The target is the flagellar protein FliT from a Gammaproteobacteria bacterium, with the sequence: MSYSEPLWSKVIMMTDKMLDHARQEHWPDVTVIESQRQVLIKQCFDSSTALSALATVRDNIMQVMRVDKEISQLCEKKRASIAIDLNGQRHSRKACQSYQQCG
The starting design is a nanobody, numbered sequentially along the chain as shown: DVQLQESGGGLVQAGGSLRLSCAASGSILSIGIVGWWRQAPGKEREFVARISKSRYTILADSVKGRFTISIDSAENTLALQMNRLKPEDTAVYYCFAFNGESYWGQGTQVTVSS

The predicted pose of the binder on its target:
Amino acid sequence: MSYSEPLWSKVIMMTDKMLDHARQEHWPDVTVIESQRQVLIKQCFDSSTALSALATVRDNIMQVMRVDKEISQLCEKKRASIAIDLNGQRHSRKACQSYQQCG
Amino acid sequence: DVQLQESGGGLVQAGGSLRLSCAASGSILSIGIVGWWRQAPGKEREFVARISKSRYTILADSVKGRFTISIDSAENTLALQMNRLKPEDTAVYYCFAFNGESYWGQGTQVTVSS
């Protein structure tokens, strides 16, 4: 738990920044941070070799997933609004693997 | 820079409760991550609890069900409610903050007697 905490803390801080940008509809910033976060998450997994770190990894990943779900819901709401404005015909798309589609 | 000050430590009997508070030099809500660590004599500092800006919490397995971490917006403080205290909880408790850099308080002693 203790050894990887600064790296996980950085991932969580970046995830919270993504949510702040999503709430402000700054979707390009969400995309940039998500790309940078992916690198750090991989580093967290590569550096988590001790069994004692398993609970920490679980809890941190669950937190990231819960926040990302909120971001995805905001993205979907924005895309639905754009579709109504442009042609009134667009419906749900699969959740963004890249938040670029929200912008 | 973030400056952190703990309060609320003391001596308590096993089974009892204690509430720790941590004040920051700025808004506690503007810090990305805040939490609690503890250090018993002769041991390494260990994680206790964390809350992030999004208000999600993580607690160490050893304190789950007994401790609660929260932010008091009205008091602008981080709190740690400690229930059903055990002698094993005896330690210096440190407030911790992370905003890209790590910051530590001075610590407050919690002593749980049998």
Structures and binding effects alike are inferred here by computation; none has been observed in an experiment.

## Candidate 1: positions 54 and 56

The starting design is the first template. This candidate puts glutamate in place of Ser54 and leucine in place of Tyr56, both in CDR2. It scores far below the template, which stays unchanged. In the template, Ser54 hydrogen-bonds to the target's Asp16 through both backbone and side chain, while Tyr56 packs on the target's Gln63, Arg66 and Val67. The candidate yields no reliable modelled placement, so its new contacts cannot be read. One likely factor is charge: Glu54 would set a negative group beside Asp16.

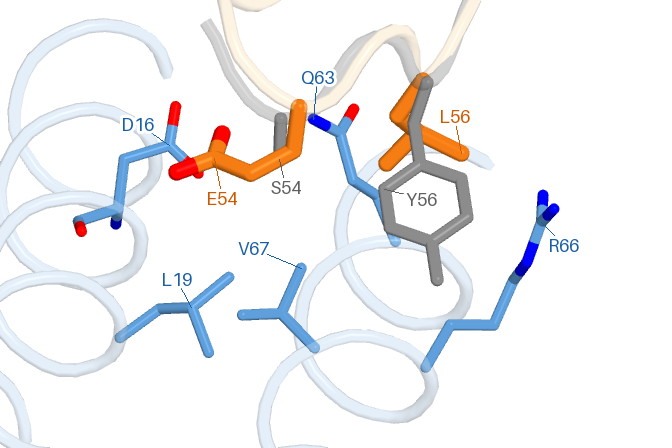
Leucine in place of Tyr56 and glutamate in place of Ser54, laid onto the template's pose (old side chains gray, new ones orange, target residues blue), with Asp16, Gln63, Arg66 and Val67 among those drawn. These views use one predicted model apiece and draw its polar contacts as dashes; a bond that most other predictions lack is treated as absent in the text.

## Candidate 2: positions 98 and 99

Two neighbors in CDR3 change: valine in place of Phe98 and tryptophan in place of Asn99. The pair is strongly disfavored by the calculation, and the template is kept. Phe98 packs on Ser9, Lys10 and Met13 of the target, whereas Asn99 makes only slight contact with Met13. With the swaps, the model no longer commits to a binding arrangement. Valine is smaller and has no aromatic ring, so lost packing surface may contribute, though the effect of Trp99 cannot be separated from it.

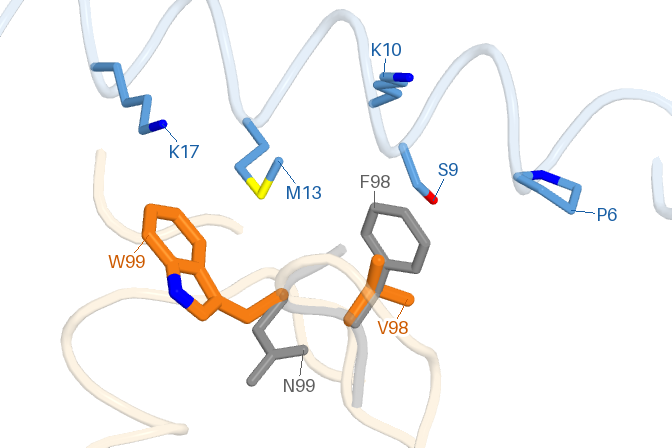
Valine in place of Phe98 and tryptophan in place of Asn99, laid onto the template's pose, with the target's Pro6, Ser9, Lys10, Met13 and Lys17.

## Candidate 3: positions 32 and 52

Here lysine stands in place of Gly32 in CDR1, and arginine in place of Ser52 in CDR2. In silico, the candidate underperforms the template by a wide margin and is set aside. Gly32 lies close to the target's Asp16 with little real contact, and Ser52 hydrogen-bonds to the target's Gln63. No trustworthy pose emerges for the double swap. Charge alone would suggest attraction between Lys32 and Asp16, so the size of the two long side chains is the likelier problem.

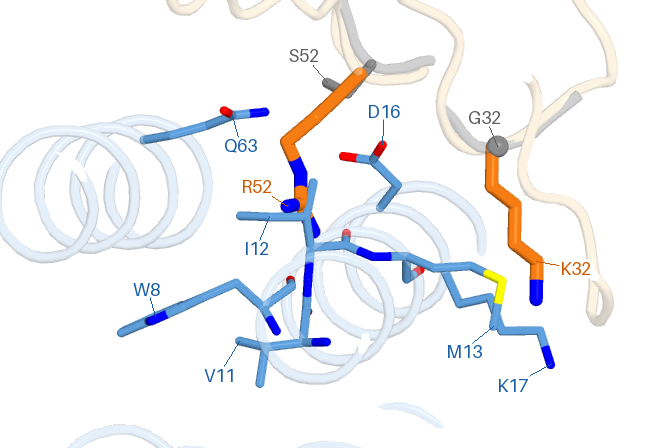
Arginine in place of Ser52 and lysine in place of Gly32, laid onto the template's pose, with Ile12, Met13, Asp16 and Gln63 among the target residues drawn.

## Candidate 4: positions 52 and 56

Both swaps fall in CDR2: glycine in place of Ser52 and lysine in place of Tyr56. Predicted affinity is much lower, so the template carries on as it was. Ser52 supplies a hydrogen bond to Gln63 of the target, and Tyr56 packs on Gln63, Arg66 and Val67. The modelling gives no dependable view of the replacements. Glycine has no side chain with which to keep the bond, and Lys56 would bring positive charge toward Arg66; either could plausibly matter.

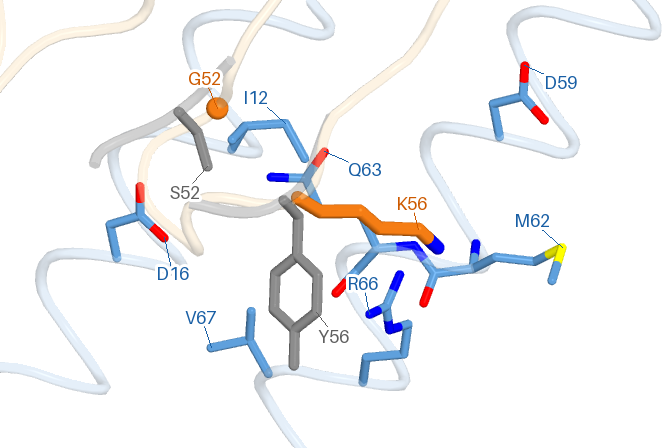
Lysine in place of Tyr56 and glycine in place of Ser52, laid onto the template's pose, with Asp16, Gln63, Arg66 and Val67 among the target residues drawn.

## Candidate 5: positions 56 and 100

Lysine again takes the place of Tyr56, this time alongside arginine in place of Gly100 in CDR3. The calculation places this candidate far below the template, which is retained. Tyr56 contributes the same packing on the target's Gln63, Arg66 and Val67, while Gly100 makes only marginal contact with Met13. Once more the predicted complex is too uncertain to interpret. Like charge between Lys56 and Arg66 remains a reasonable suspicion, but Arg100 may share the blame.

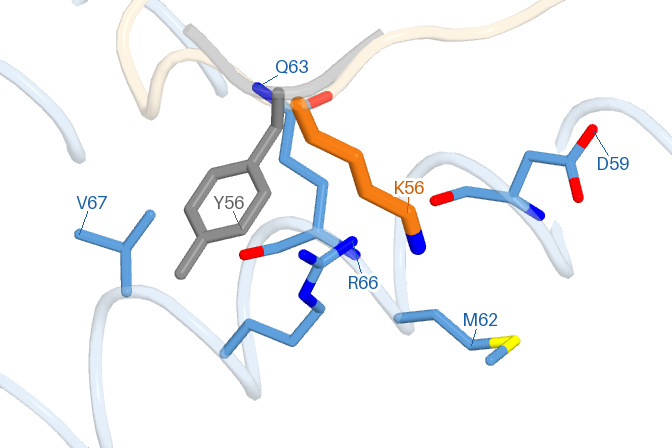
Lysine in place of Tyr56, laid onto the template's pose, with the target's Asp59, Met62, Gln63, Arg66 and Val67.

## Candidate 6: positions 52 and 54

This CDR2 pair is glutamate in place of Ser52 and asparagine in place of Ser54. It is heavily disfavored by the calculation, leaving the template unchanged. The two serines divide the work: Ser52 hydrogen-bonds to Gln63 of the target, and Ser54 to Asp16, from its backbone and its side chain. Neither replacement can be assigned contacts, because the prediction lacks a confident geometry. Negative charge from Glu52 near Asp16 may be unwelcome; nothing in the contacts explains how Asn54 fares.

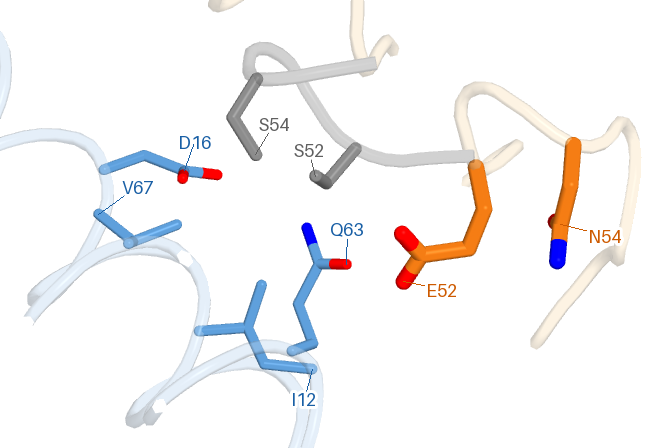
Glutamate in place of Ser52 and asparagine in place of Ser54, with the target's Ile12, Asp16, Gln63 and Val67.

## Candidate 7: positions 53 and 58

Asparagine replaces Lys53 and threonine replaces Ile58, again in CDR2. This candidate scores far above the template and becomes the new one. Asn53 repeats what Lys53 did, a backbone hydrogen bond to the target's Asp16 and packing against it. Position 58 changes more: Ile58 packed on Asp59 and Asn60, while Thr58 hydrogen-bonds to Gln63 and Arg66. A polar side chain probably suits these polar neighbors better. Elsewhere, the binder's Glu44 gains a hydrogen bond to the target's Ser52, while Arg50 loses its salt bridge with Glu5 and packs on Ile12 instead.

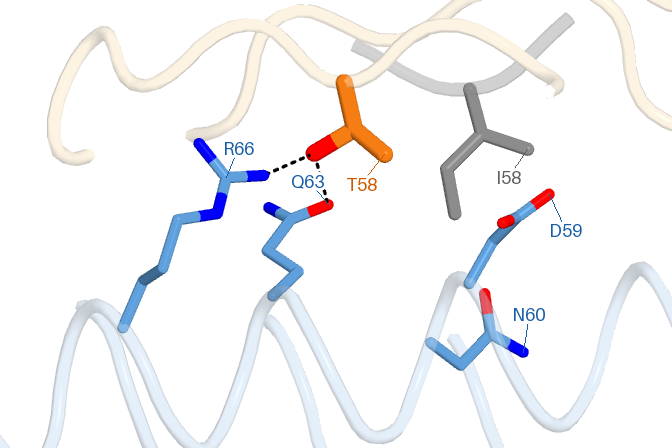
Threonine in place of Ile58, with the target's Asp59, Asn60, Gln63 and Arg66.

## Candidate 8: positions 33 and 96

On the new template, leucine goes in place of Ile33 in CDR1 and in place of Phe96 in CDR3. Predicted affinity drops sharply, and the template holds. Ile33 packs on Ser9, Ile12 and Met13 of the target, and Phe96 on Glu5. The altered design has no well-defined modelled interface. Leu96 lacks the aromatic ring of Phe96, which may count against it. Leu33 has the same size and polarity as isoleucine, so only a difference in shape is left to suspect there.

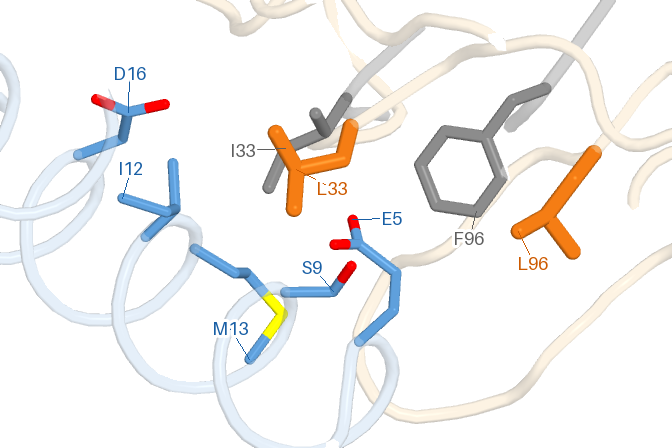
Leucine in place of Ile33 and of Phe96, with Glu5, Ser9, Ile12 and Met13 among the target residues drawn.

## Candidate 9: positions 54 and 102

The swaps are tyrosine in place of Ser54 in CDR2 and alanine in place of Ser102 in CDR3. The result scores far below the template and is not carried forward. Ser54 hydrogen-bonds to and packs on the target's Asp16; Ser102 hydrogen-bonds to Glu5. In the candidate the binder adopts a different pose, and neither Tyr54 nor Ala102 keeps a lasting contact with the target. Tyrosine is much bulkier than serine, and alanine cannot form a side-chain hydrogen bond, so both may contribute.

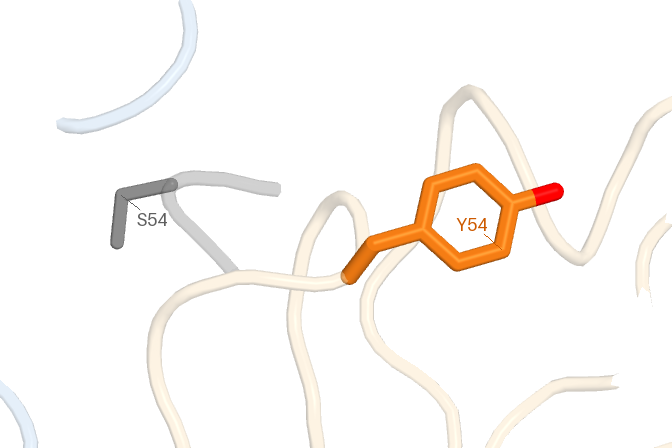
Tyrosine in place of Ser54, with the old binder laid onto the new pose and no target residue close enough to be drawn.

## Candidate 10: positions 59 and 98

Tyrosine is placed at Leu59 in CDR2, and threonine at Phe98 in CDR3. The calculation disfavors the pair strongly, so the template stands. The binder's Leu59 has only a glancing contact with the target's Asp59. Phe98 is far busier, packing on Pro6, Ser9, Lys10 and Met13. The candidate's own interface is not confidently predicted. Threonine is small and has no ring to cover that patch, a likely handicap, though Tyr59 was not tested apart from it.

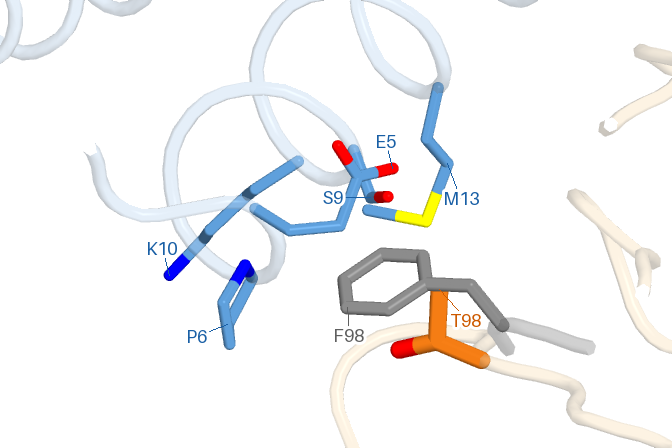
Threonine in place of Phe98, with the target's Glu5, Pro6, Ser9, Lys10 and Met13.

## Candidate 11: positions 96 and 99

In CDR3, tyrosine takes the place of Phe96 and serine the place of Asn99. The candidate underperforms the template in silico, this time by a plain rather than a large margin, and is dropped. Tyr96 keeps the packing on the target's Glu5 and adds a hydrogen bond to Ser9. Ser99, like Asn99, makes slight contact with Met13. These local contacts do not explain the lower score. The binder's Trp104 does lose its packing on Glu5, which may be part of the cost.

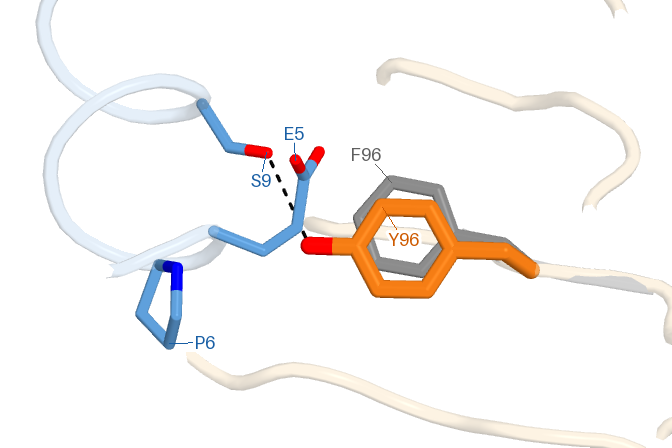
Tyrosine in place of Phe96, with the target's Glu5, Pro6 and Ser9.

## Candidate 12: positions 52 and 102

Asparagine in place of Ser52 joins alanine in place of Ser102. Together they score far below the template, which remains in use. Ser52 now hydrogen-bonds to both Asp16 and Gln63 of the target, and Ser102 to Glu5. No credible pose is available for the variant. Ala102 removes the hydroxyl that could bond to Glu5, a probable loss. Asn52 is still polar, and the contacts give no clear reason why it should fail.

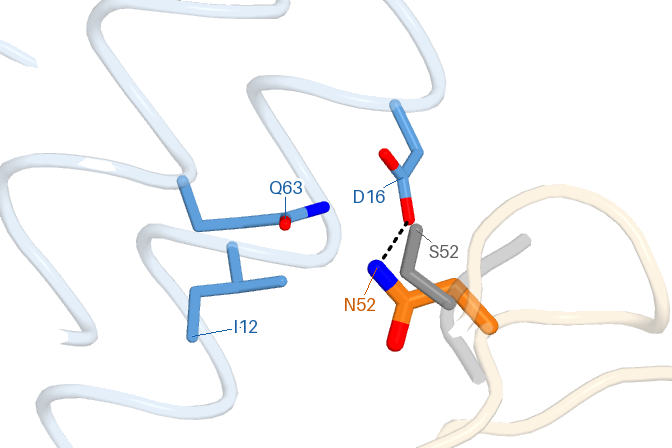
Asparagine in place of Ser52, with the target's Ile12, Asp16 and Gln63.

## Candidate 13: positions 33 and 56

Leucine returns in place of Ile33, now with phenylalanine in place of Tyr56. Predicted affinity is again much lower, and the template does not change. Ile33 packs on the target's Ser9, Ile12 and Met13. Tyr56 packs on Arg66, Val67 and Glu70 and also hydrogen-bonds to Glu70. The model offers no firm contacts for either replacement. Phenylalanine keeps the ring but lacks the hydroxyl, so losing the bond to Glu70 may hurt; Leu33 could be equally responsible.

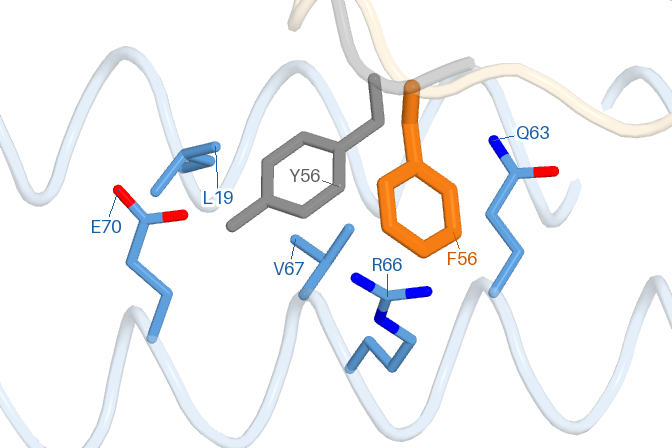
Phenylalanine in place of Tyr56, with the target's Leu19, Gln63, Arg66, Val67 and Glu70.

## Candidate 14: positions 53 and 56

This CDR2 candidate has glutamine in place of Asn53 and glycine in place of Tyr56. It falls far short of the template in the calculation and goes no further. Asn53 makes a backbone hydrogen bond to the target's Asp16 and packs on it, while Tyr56 covers Arg66, Val67 and Glu70. The swapped interface cannot be resolved with confidence. Glycine strips away the whole tyrosine side chain, a likely reason for the fall, though the share due to Gln53 is unknown.

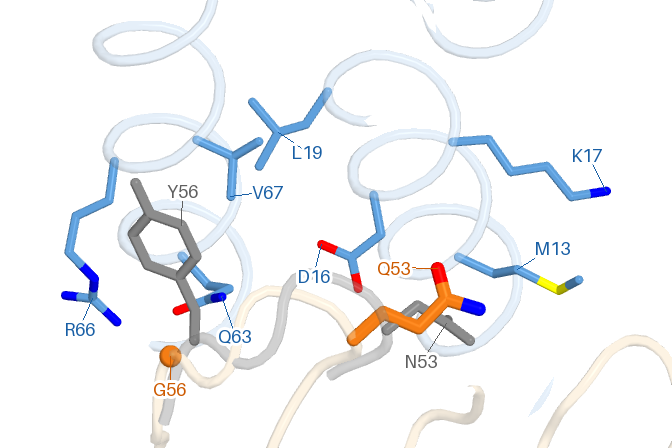
Glycine in place of Tyr56 and glutamine in place of Asn53, with Asp16, Gln63, Arg66 and Val67 among the target residues drawn.

## Candidate 15: positions 52 and 98

Threonine replaces Ser52 in CDR2, and tyrosine replaces Phe98 in CDR3. The pair is favored by the calculation and becomes the template. Thr52 keeps the hydrogen bond to the target's Asp16 and adds packing there, but gives up the one to Gln63. Tyr98 still packs on Ser9, Lys10 and Met13, without Pro6. Both swaps preserve the broad character of the original side chain, hydroxyl or aromatic, which may be why they are tolerated. The binder's Phe47 and Ser54 also gain backbone hydrogen bonds, to Thr56 and Arg23 of the target.

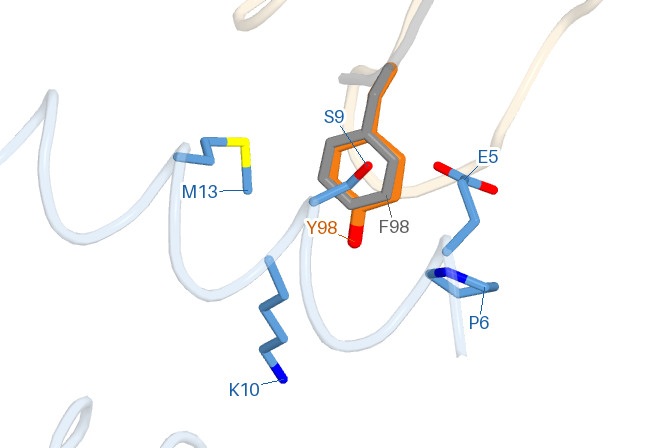
Tyrosine in place of Phe98, with the target's Glu5, Pro6, Ser9, Lys10 and Met13.

## Candidate 16: positions 32 and 98

Lysine is placed at Gly32 in CDR1, and methionine at Tyr98 in CDR3. The candidate scores far below the template and is discarded. Gly32 has no steady contact with the target, whereas Tyr98 packs on Ser9, Lys10 and Met13. Modelling again fails to fix the binder in place. Methionine is nonpolar but not aromatic, so the missing ring is a plausible weakness; the long, charged Lys32 may add to it.

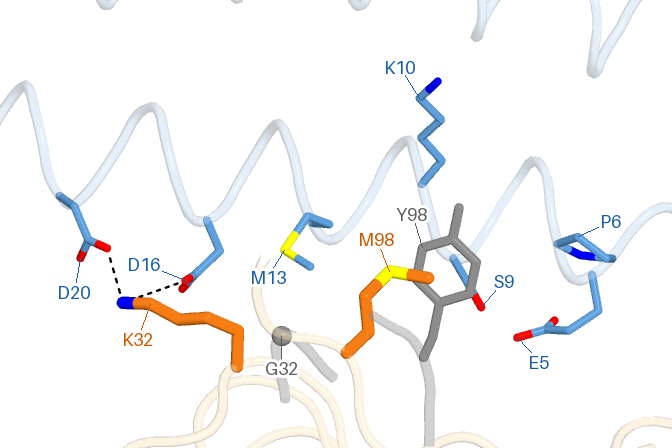
Methionine in place of Tyr98 and lysine in place of Gly32, with Ser9, Lys10, Met13 and Asp16 among the target residues drawn.

## Candidate 17: positions 32 and 53

Serine takes the place of Gly32, and lysine the place of Asn53, restoring the starting residue there. This candidate outperforms the template in silico and replaces it. Ser32 packs on the target's Met13, where Gly32 had no steady contact. Lys53 keeps the backbone hydrogen bond to Asp16 that Asn53 made. A small side chain that adds contact at Met13 may help, but the two swaps were not separated. The binder's Trp37 also regains packing on Glu5, while Asp61 loses its salt bridge with the target's Arg58.

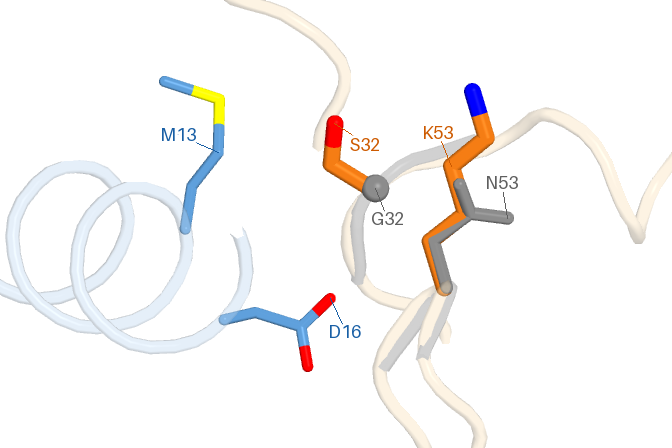
Lysine in place of Asn53 and serine in place of Gly32, with the target's Met13 and Asp16.

## What this target wants

The last template is the overall best, predicted to be far better than the starting design, from which it differs at positions 32, 52, 58 and 98: DVQLQESGGGLVQAGGSLRLSCAASGSILSISIVGWWRQAPGKEREFVARITKSRYTTLADSVKGRFTISIDSAENTLALQMNRLKPEDTAVYYCFAYNGESYWGQGTQVTVSS

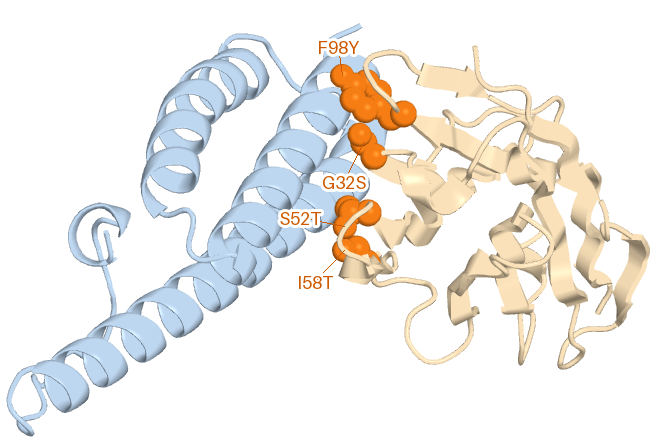
The whole final complex, with the target pale blue, the binder pale orange and the side chains that differ from the start shown as orange spheres.

The predictions favor a CDR2 with small hydroxyl side chains at 52 and 54, facing the target's Asp16, and threonine at 58, beside Gln63. Larger, charged or missing side chains at 52 all came with losses, as did every replacement of Ser54. Tyrosine is the safest choice at 56, near Gln63 and Val67: leucine, lysine, phenylalanine and glycine all accompanied large drops. Position 53 accepts lysine or asparagine, consistent with its lasting contact being made by the backbone.

In CDR3, position 98 calls for an aromatic ring over Ser9, Lys10 and Met13, and phenylalanine at 96 and serine at 102 are best kept near Glu5. In CDR1, isoleucine is preferred at 33, and serine looks better than lysine at 32. Because every candidate carried two swaps, these remain computed tendencies, not isolated effects.